# A helical minibinder against endoribonuclease YbeY

This site on endoribonuclease YbeY from Bacteriovoracales asks a binder to satisfy several kinds of chemistry at once. Its strands expose hydrophobic side chains among serines, histidines and aspartates, a neighboring helix presents an arginine, and a loop mixes aromatic and acidic groups. A 64-residue minibinder, using two helices and the loop between them, has to cover the nonpolar surface without leaving polar groups buried and unpaired.

Target sequence: MEISGKYLNISVSDNSKSPWESKSVLKMLKDSLEVIEKFIYSSKTTLNKKSHPQILLDLHFCGDTRMRAINKAHRGKDKTTDVLSFPGFESLRADGVSDVYDGMIHLGDIIISRQVAQKQAREFKITVADEVIHLFVHGLLHVLGYDHEISEEEEIIMTDLENKILKDISKSRKK

Starting binder sequence: MTKEERKELKSELQYLEIELDEAKRELDNLLATGDSDNTQKILRLIKEITEIKRQIFKIIEKLQ

Structure prediction before any mutation:
């Protein structure tokens, strides 16, 4: 399944055997693409429209059992989580060391737990699509080289960016 | 670039695209299961797919 904007293409993999809110999630992602693309090129990264006119991102959905196993293997934490990110480059931020090339760029992979997203949506009293776009934005920032776990300063930067992007997405939907 | 060099790049591209498709299908299948024995393979496939894509995109850029 491909969700395509002017610059960003999201390849979505979802092999759920049980029905879930996939249709509304995919619609939310598609409706948010323009805001997401604008953010990517305005962020403190080496990415720009002239050198990198096509940006690709892989989004995967999985169940809680699989997410717990991946989180244990990847981060050493034997518990489920909502989102994991696998950046395609070591760091895309302008102050990082990155061997980014011209042309088509694969930013990385984002894995979201369907069950944790559903649980958190109920807990926060929002739609599953709203929660998934929040988790996607969180994962995207990690793919772009932000990491809230390295310092309090980085946590503030990442939180502010998350809030800004989500606010812009909400504004674009009201029109 | 020579005519022969272009042919070699196109052949390498075709091979890498087949490898990518196979790896993506395998990753999708493994992510759909809960079998913990396959978790290290999932992590290796994510890295492998990233590297295959990097090689493919570099070749596409050279061919332009």
């Amino acid at each position: 399944m491909e969700i395509s904007g002017k610059y960003l293409n999201i390849s979505v993999s979802d092999n759920s055997k049980s029905p879930w809110e996939s249709k509304s999630v995919l619609k939310m992602l598609k409706d948010s693409l323009e805001v997401i693309e604008k953010f990517i090129y305005s962020s403190k990264t080496t990415l720009n429209k002239k050198s990198h006119p096509q940006i690709l991102l892989d989004l995967h959905f999985c169940g809680d059992t699989r997410m717990r196993a991946i989180n244990k293997a990847h981060r050493g934490k034997d518990k489920t989580t909502d989102v994991l990110s696998f950046p395609g480059f070591e760091s895309l931020r302008a102050d990082g060391v990155s061997d980014v090339y011209d042309g088509m760029i694969h930013l990385g992979d984002i894995i979201i737990s369907r069950q944790v997203a559903q649980k958190q949506a109920r807990e926060f009293k929002i739609t599953v699509a709203d929660e998934v776009i929040h988790l996607f934005v969180h994962g995207l920032l990690h793919v772009l080289g932000y990491d809230h776990e390295i310092s309090e300063e980085e946590e503030i930067i990442m939180t502010d960016l998350e809030n800004k992007i989500l606010k812009d997405i909400s504004k674009s939907r009201k029109k | 670039m020579t005519k022969e060099e272009r042919k070699e790049l196109k052949s390498e591209l075709q091979y890498l695209e087949i490898e990518l498709d196979e790896a993506k299908r395998e990753l999708d299948n493994l992510l759909a299961t809960g079998d913990s024995d396959n978790t290290q393979k999932i992590l290796r496939l994510i890295k492998e797919i990233t590297e295959i894509k990097r090689q493919i995109f570099k070749i596409i850029e050279k061919l332009q």

All structures and outcomes here are computed predictions, plausible but untested by experiment. Each variant is built on and compared with the template, meaning the best design up to that point.

## The binder's C-terminal end and the target's Arg66 helix

E61D shortens binder Glu61, which rests against target Asp102. Affinity is expected to stay about the same, and the template keeps glutamate. Asp61 only grazes target Asp102 and Gly103, which suggests that close contact between these acidic residues contributes little.

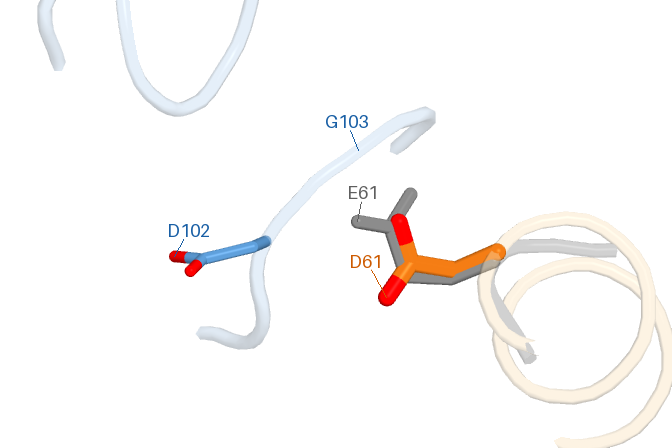
E61D beside target Asp102 and Gly103, with the old side chain in gray, the new one in orange and target residues in blue. Dashes in these pictures mark polar contacts in a single prediction; some don't hold up in repeat predictions, and the text doesn't count them.

L30I alters binder Leu30, which has a backbone hydrogen bond with target Arg66. The replacement is computed to be strongly unfavorable and is dropped. No reliable binding pose emerges. Isoleucine offers the same backbone groups, so the contacts do not explain the result.

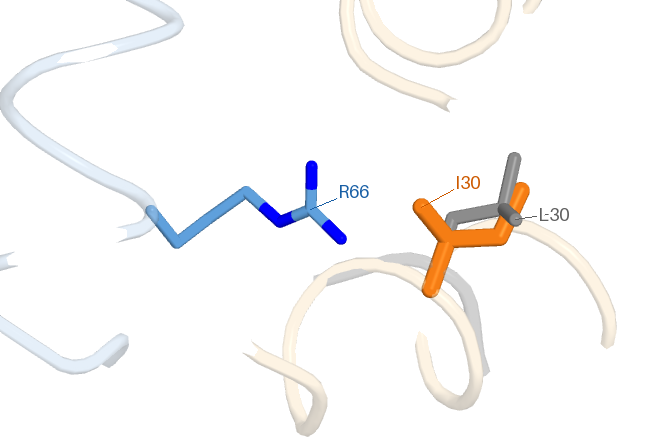
L30I shown with target Arg66.

Binder Thr39 hydrogen-bonds to target Arg66 and lies against Ala69 and Ile70. Replacing it in T39W is expected to reduce affinity greatly, so threonine stays. The variant cannot be placed with confidence, possibly because an indole is too large to fit against this target helix.

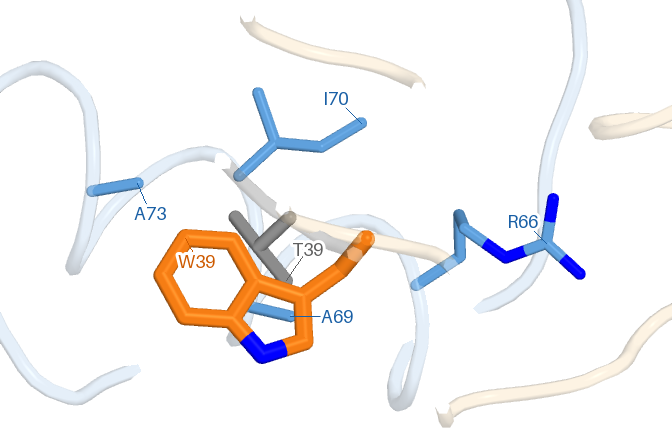
T39W among target Arg66, Ala69, Ile70 and Ala73.

## The strand surface and its borders

K53Y replaces binder Lys53, which forms a salt bridge with target Asp58 and both touches and hydrogen-bonds to His106. This is expected to enhance affinity greatly, and the variant becomes the template. Tyr53 lies against target Leu56 and His106. Elsewhere, binder Lys24 now pairs with target Asp58 and hydrogen-bonds to Ser11, while binder Ala32 meets target Asn15. The ring probably covers the leucine and histidine better than a flexible lysine does, and Asp58 still has a charged partner.

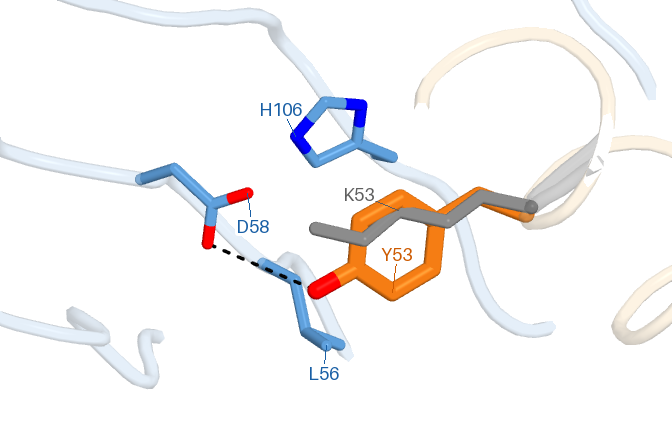
K53Y with target Leu56, Asp58 and His106.

D28E/L30Q/I42W changes three binder residues. Asp28 has a hydrogen bond to target Ser13 and a backbone one to Asn15, while Leu30 and Ile42 meet target Arg66 through a backbone hydrogen bond and packing, respectively. The combination is computed to be highly unfavorable and is set aside. It yields no dependable pose. Tryptophan may crowd the arginine, but its effect cannot be separated from those of the other replacements.

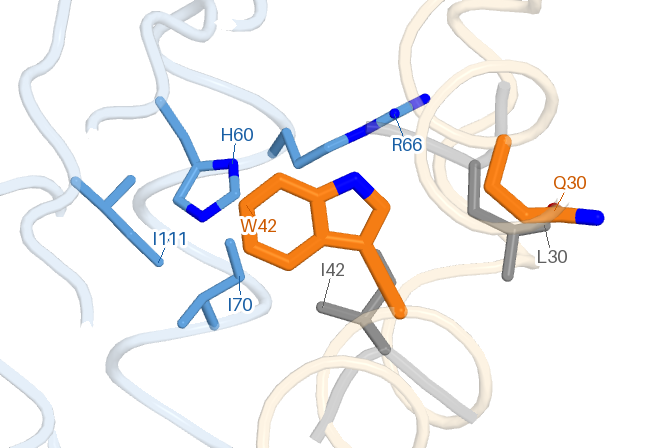
I42W and L30Q near target His60, Arg66, Ile70 and Ile111.

F57I removes the ring of binder Phe57, which reaches target Leu56, Tyr101, Met104, Ile105 and His106. A large reduction in affinity is expected, and the template is unchanged. Ile57 retains only Tyr101 and Met104. Binder Arg54 also loses its contact with target Tyr101, as does binder Ile60 with target Met104. Isoleucine branches close to the backbone and may shift how this end of the helix sits.

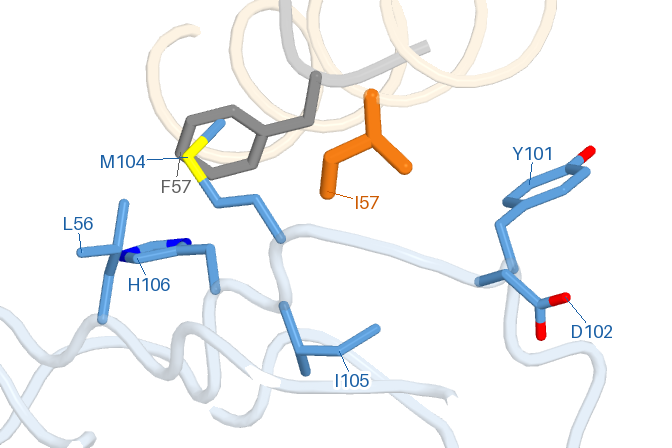
F57I with target Leu56, Tyr101, Asp102, Met104, Ile105 and His106.

In Y53L, leucine takes the place of the binder tyrosine that covers target Leu56 and His106. The variant is computed to be far less favorable, so Tyr53 remains. Its position on the target is uncertain. Hydrophobicity alone seems insufficient here, and the reach or flat face of tyrosine may be what matters.

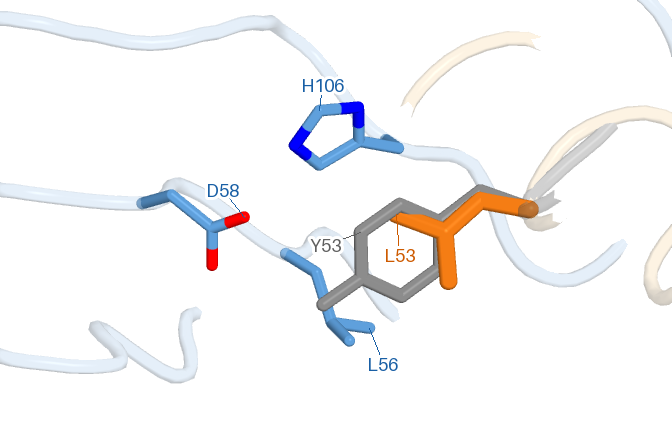
Y53L laid onto the template's pose, beside target Leu56, Asp58 and His106.

D28T/L31Y/L43I involves both binder helices. Asp28 bonds to target Ser13 and Asn15, Leu31 touches target His60, and Leu43 sits against target Ala73, His74 and Phe86. Together the replacements are expected to reduce affinity sharply, and none is kept. Without a trustworthy pose, lost hydrogen bonding and poorly fitting side chains are both possible causes.

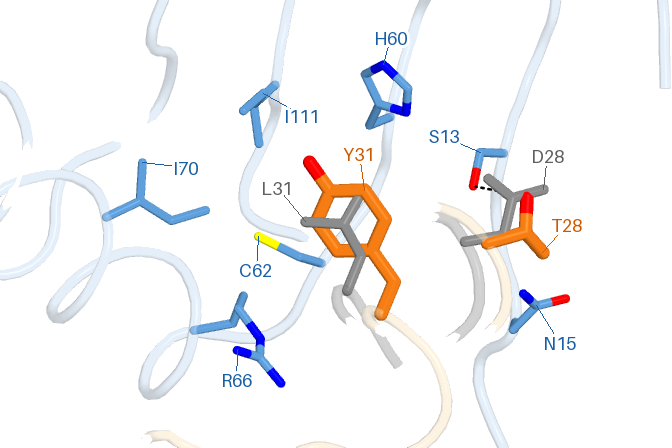
L31Y and D28T with target Ser13, Asn15, His60, Cys62, Arg66, Ile70 and Ile111.

## The binder's loop and its flanking helices

G34D adds a side chain to binder Gly34, a loop residue that only skims target Thr65 and Arg66. The replacement is computed to be favorable and enters the template. Asp34 makes closer contact with Thr65. It may also restrict a flexible loop, and its negative charge should suit the nearby arginine.

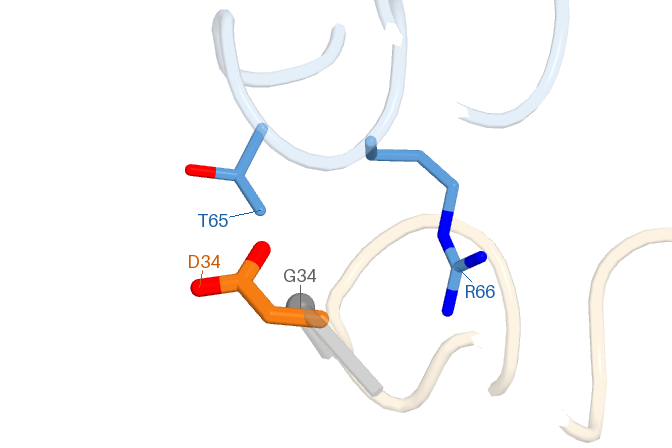
G34D next to target Thr65 and Arg66.

Binder Leu27 leans on target His60, and L27D exchanges it for a short, charged residue. Affinity is expected to fall steeply, so leucine is retained. No convincing complex is predicted. A likely reason is that aspartate gives up nonpolar contact and is costly to remove from water.

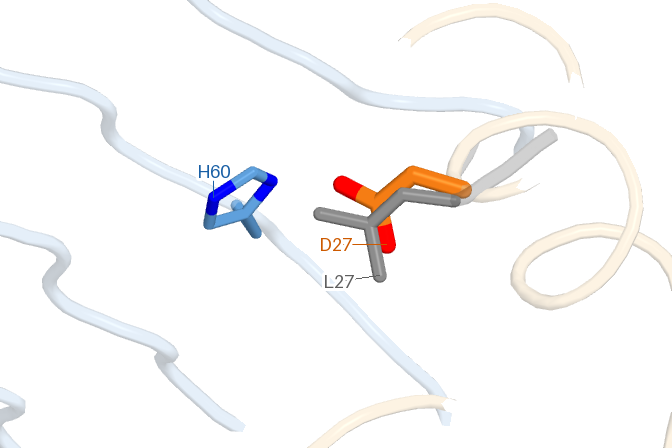
L27D superimposed on the template's pose, with target His60.

T33I/T50A/F57A alters the binder's loop and second helix. Thr33 hydrogen-bonds to target Arg66 through both backbone and side chain, and Thr50 lies at the edge of contact with target Gly88, His106 and Asp109. Phe57, in this template, touches target Tyr101, Met104, Ile105 and His106. The set is expected to enhance affinity, and all three replacements are carried forward.

Ile33 keeps the backbone bond, Ala50 just brushes His106, and Ala57 still meets Tyr101 and Met104. Binder Leu31 gains contact with target Arg66, and binder Asp34 reaches target Gly63 and hydrogen-bonds to the Thr65 backbone. In exchange, binder Thr39 loses its bond to Arg66, and binder Leu43 and Arg54 part from target His74 and Tyr101, respectively. Better seating of the loop may outweigh these losses, though no single replacement can be credited. Ala57 touches the same residues that Ile57 does, so the loss of ring contacts alone may not account for the F57I result.

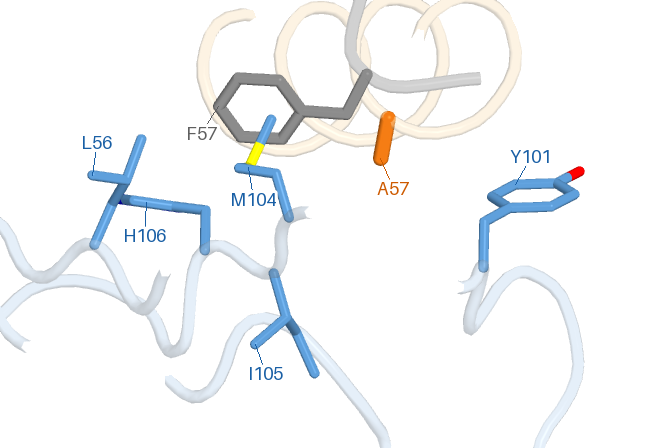
F57A with target Leu56, Tyr101, Met104, Ile105 and His106.

D35T removes the charge of binder Asp35, which holds target Arg66 by a salt bridge and a backbone hydrogen bond. The change is computed to be roughly neutral, and aspartate stays. Thr35 preserves the backbone bond, suggesting that the salt bridge is dispensable in this loop.

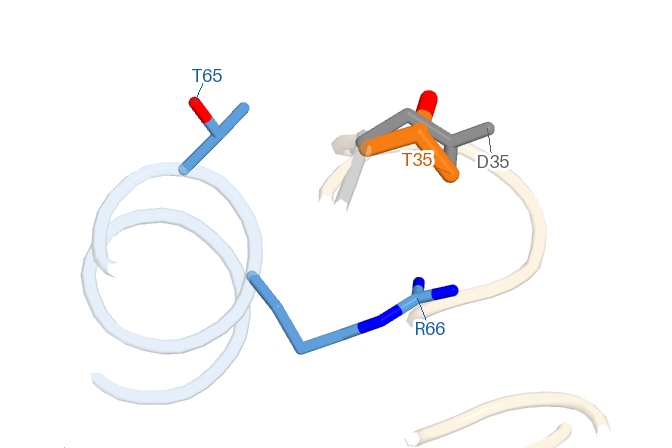
D35T beside target Thr65 and Arg66.

L30I is now made in the current template, where binder Leu30 still has its backbone bond with target Arg66. Little change in affinity is expected, and the replacement is not adopted. Ile30 maintains the bond, and binder Ile42 gains contact with target Ile70. Since the same replacement is strongly unfavorable in the starting design, the intervening changes may have made the interface more tolerant.

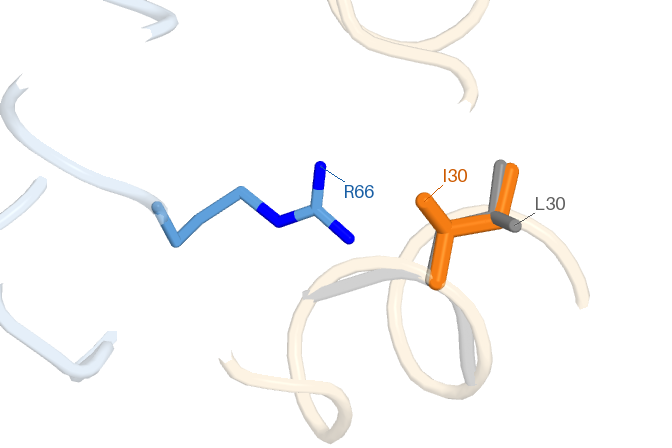
L30I in the current template, with target Arg66.

## The helical face across the target's strands

D34G/Y53R/A57F spans the interface. Binder Asp34 touches target Gly63 and Thr65 and hydrogen-bonds to the backbone of Thr65 and Arg66. Binder Tyr53 covers target Leu56 and His106, and binder Ala57 meets target Tyr101 and Met104. The variant is computed to be very unfavorable and is discarded.

Gly34 hardly reaches the target. Arg53 keeps tyrosine's packing partners and bonds to target Ser11 and Asp58, while Phe57 contacts target Leu56, Met104, Ile105 and His106. Binder Asn29, Leu31 and Thr39 gain interactions with target Asn15, Cys62 and Arg66, respectively. However, binder Lys24 loses its salt bridge to Asp58, and binder Asp37 and Arg54 lose hydrogen bonds to target Arg66 and Gly88. A looser loop and competition for Asp58 could outweigh the gains, but the individual effects are unresolved.

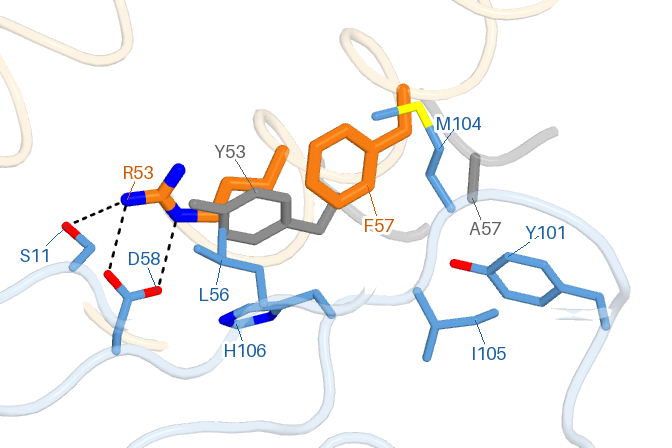
Y53R and A57F with target Ser11, Leu56, Asp58, Tyr101, Met104, Ile105 and His106.

L30V shrinks binder Leu30, whose link to target Arg66 is a backbone hydrogen bond. Expected affinity is essentially unchanged, and the template keeps leucine. Val30 makes the same bond, and binder Ile42 again picks up target Ile70. In this template, the exact aliphatic shape at position 30 appears to matter little.

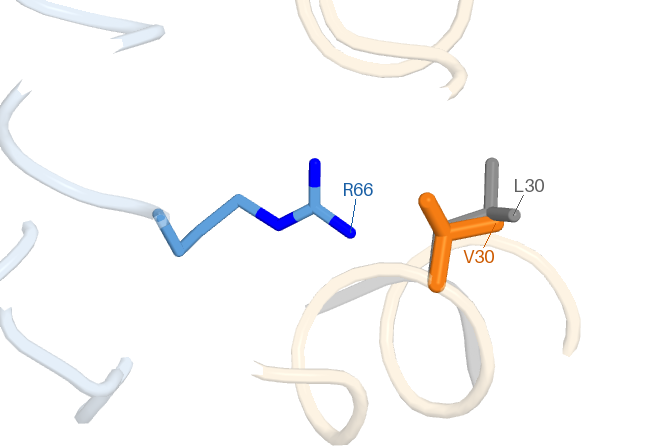
L30V shown with target Arg66.

K24A/I46E/I56V replaces binder Lys24, which bonds to target Ser11 and Asp58, Ile46, which lies on target Phe86 and Asp109, and Ile56, which touches target Met104. This variant is expected to reduce affinity severely and is not retained. Its bound arrangement is uncertain. Alanine cannot supply lysine's bonds, and glutamate would bring a negative charge near Asp109. Either could contribute, as could the smaller valine.

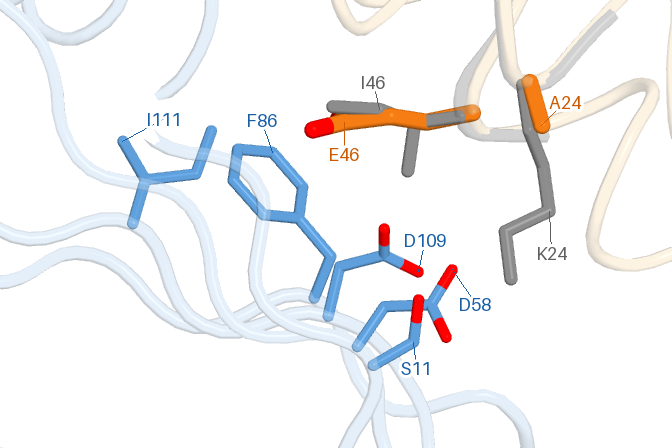
I46E and K24A laid onto the template's pose, with target Ser11, Asp58, Phe86, Asp109 and Ile111.

## The interface as a whole

The best design carries T33I/G34D/T50A/K53Y/F57A. It is computed to be far more favorable than the starting binder, and its interface is predicted with confidence.

Final binder sequence: MTKEERKELKSELQYLEIELDEAKRELDNLLAIDDSDNTQKILRLIKEIAEIYRQIAKIIEKLQ

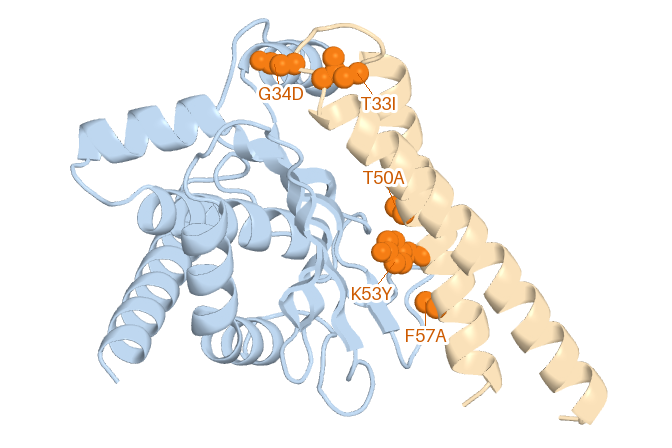
The final complex, with the target in pale blue, the binder in pale orange and side chains that differ from the start as orange spheres.

Over the strands, the predictions favor tyrosine at binder position 53, lying on target Leu56 and His106, and a nonpolar residue such as leucine at 27, against target His60. The preferred interface also has binder Lys24 paired with target Asp58, binder Asp28 bonded to target Ser13, and aliphatic side chains at 31, 42, 43 and 46. Evidence for these is weaker, since they change only in combinations.

At the target's Arg66 helix, the predictions favor backbone hydrogen bonds from binder positions 30, 33, 35 and 37, aspartate at 34 against target Thr65, and a compact residue such as threonine at 39. Near target Tyr101 and Met104, alanine serves at binder position 57 when accompanied by T33I/T50A. Binder positions 35 and 61 accept the modest changes tried, whereas tolerance at 30 depends on the template.

The replacements to avoid, all expected to reduce affinity greatly, are aspartate at 27, tryptophan at 39, leucine at 53 and isoleucine at 57. More tentatively, the predictions argue against an acid at binder position 46 and against an arginine at 53 that competes with Lys24 for the target's Asp58.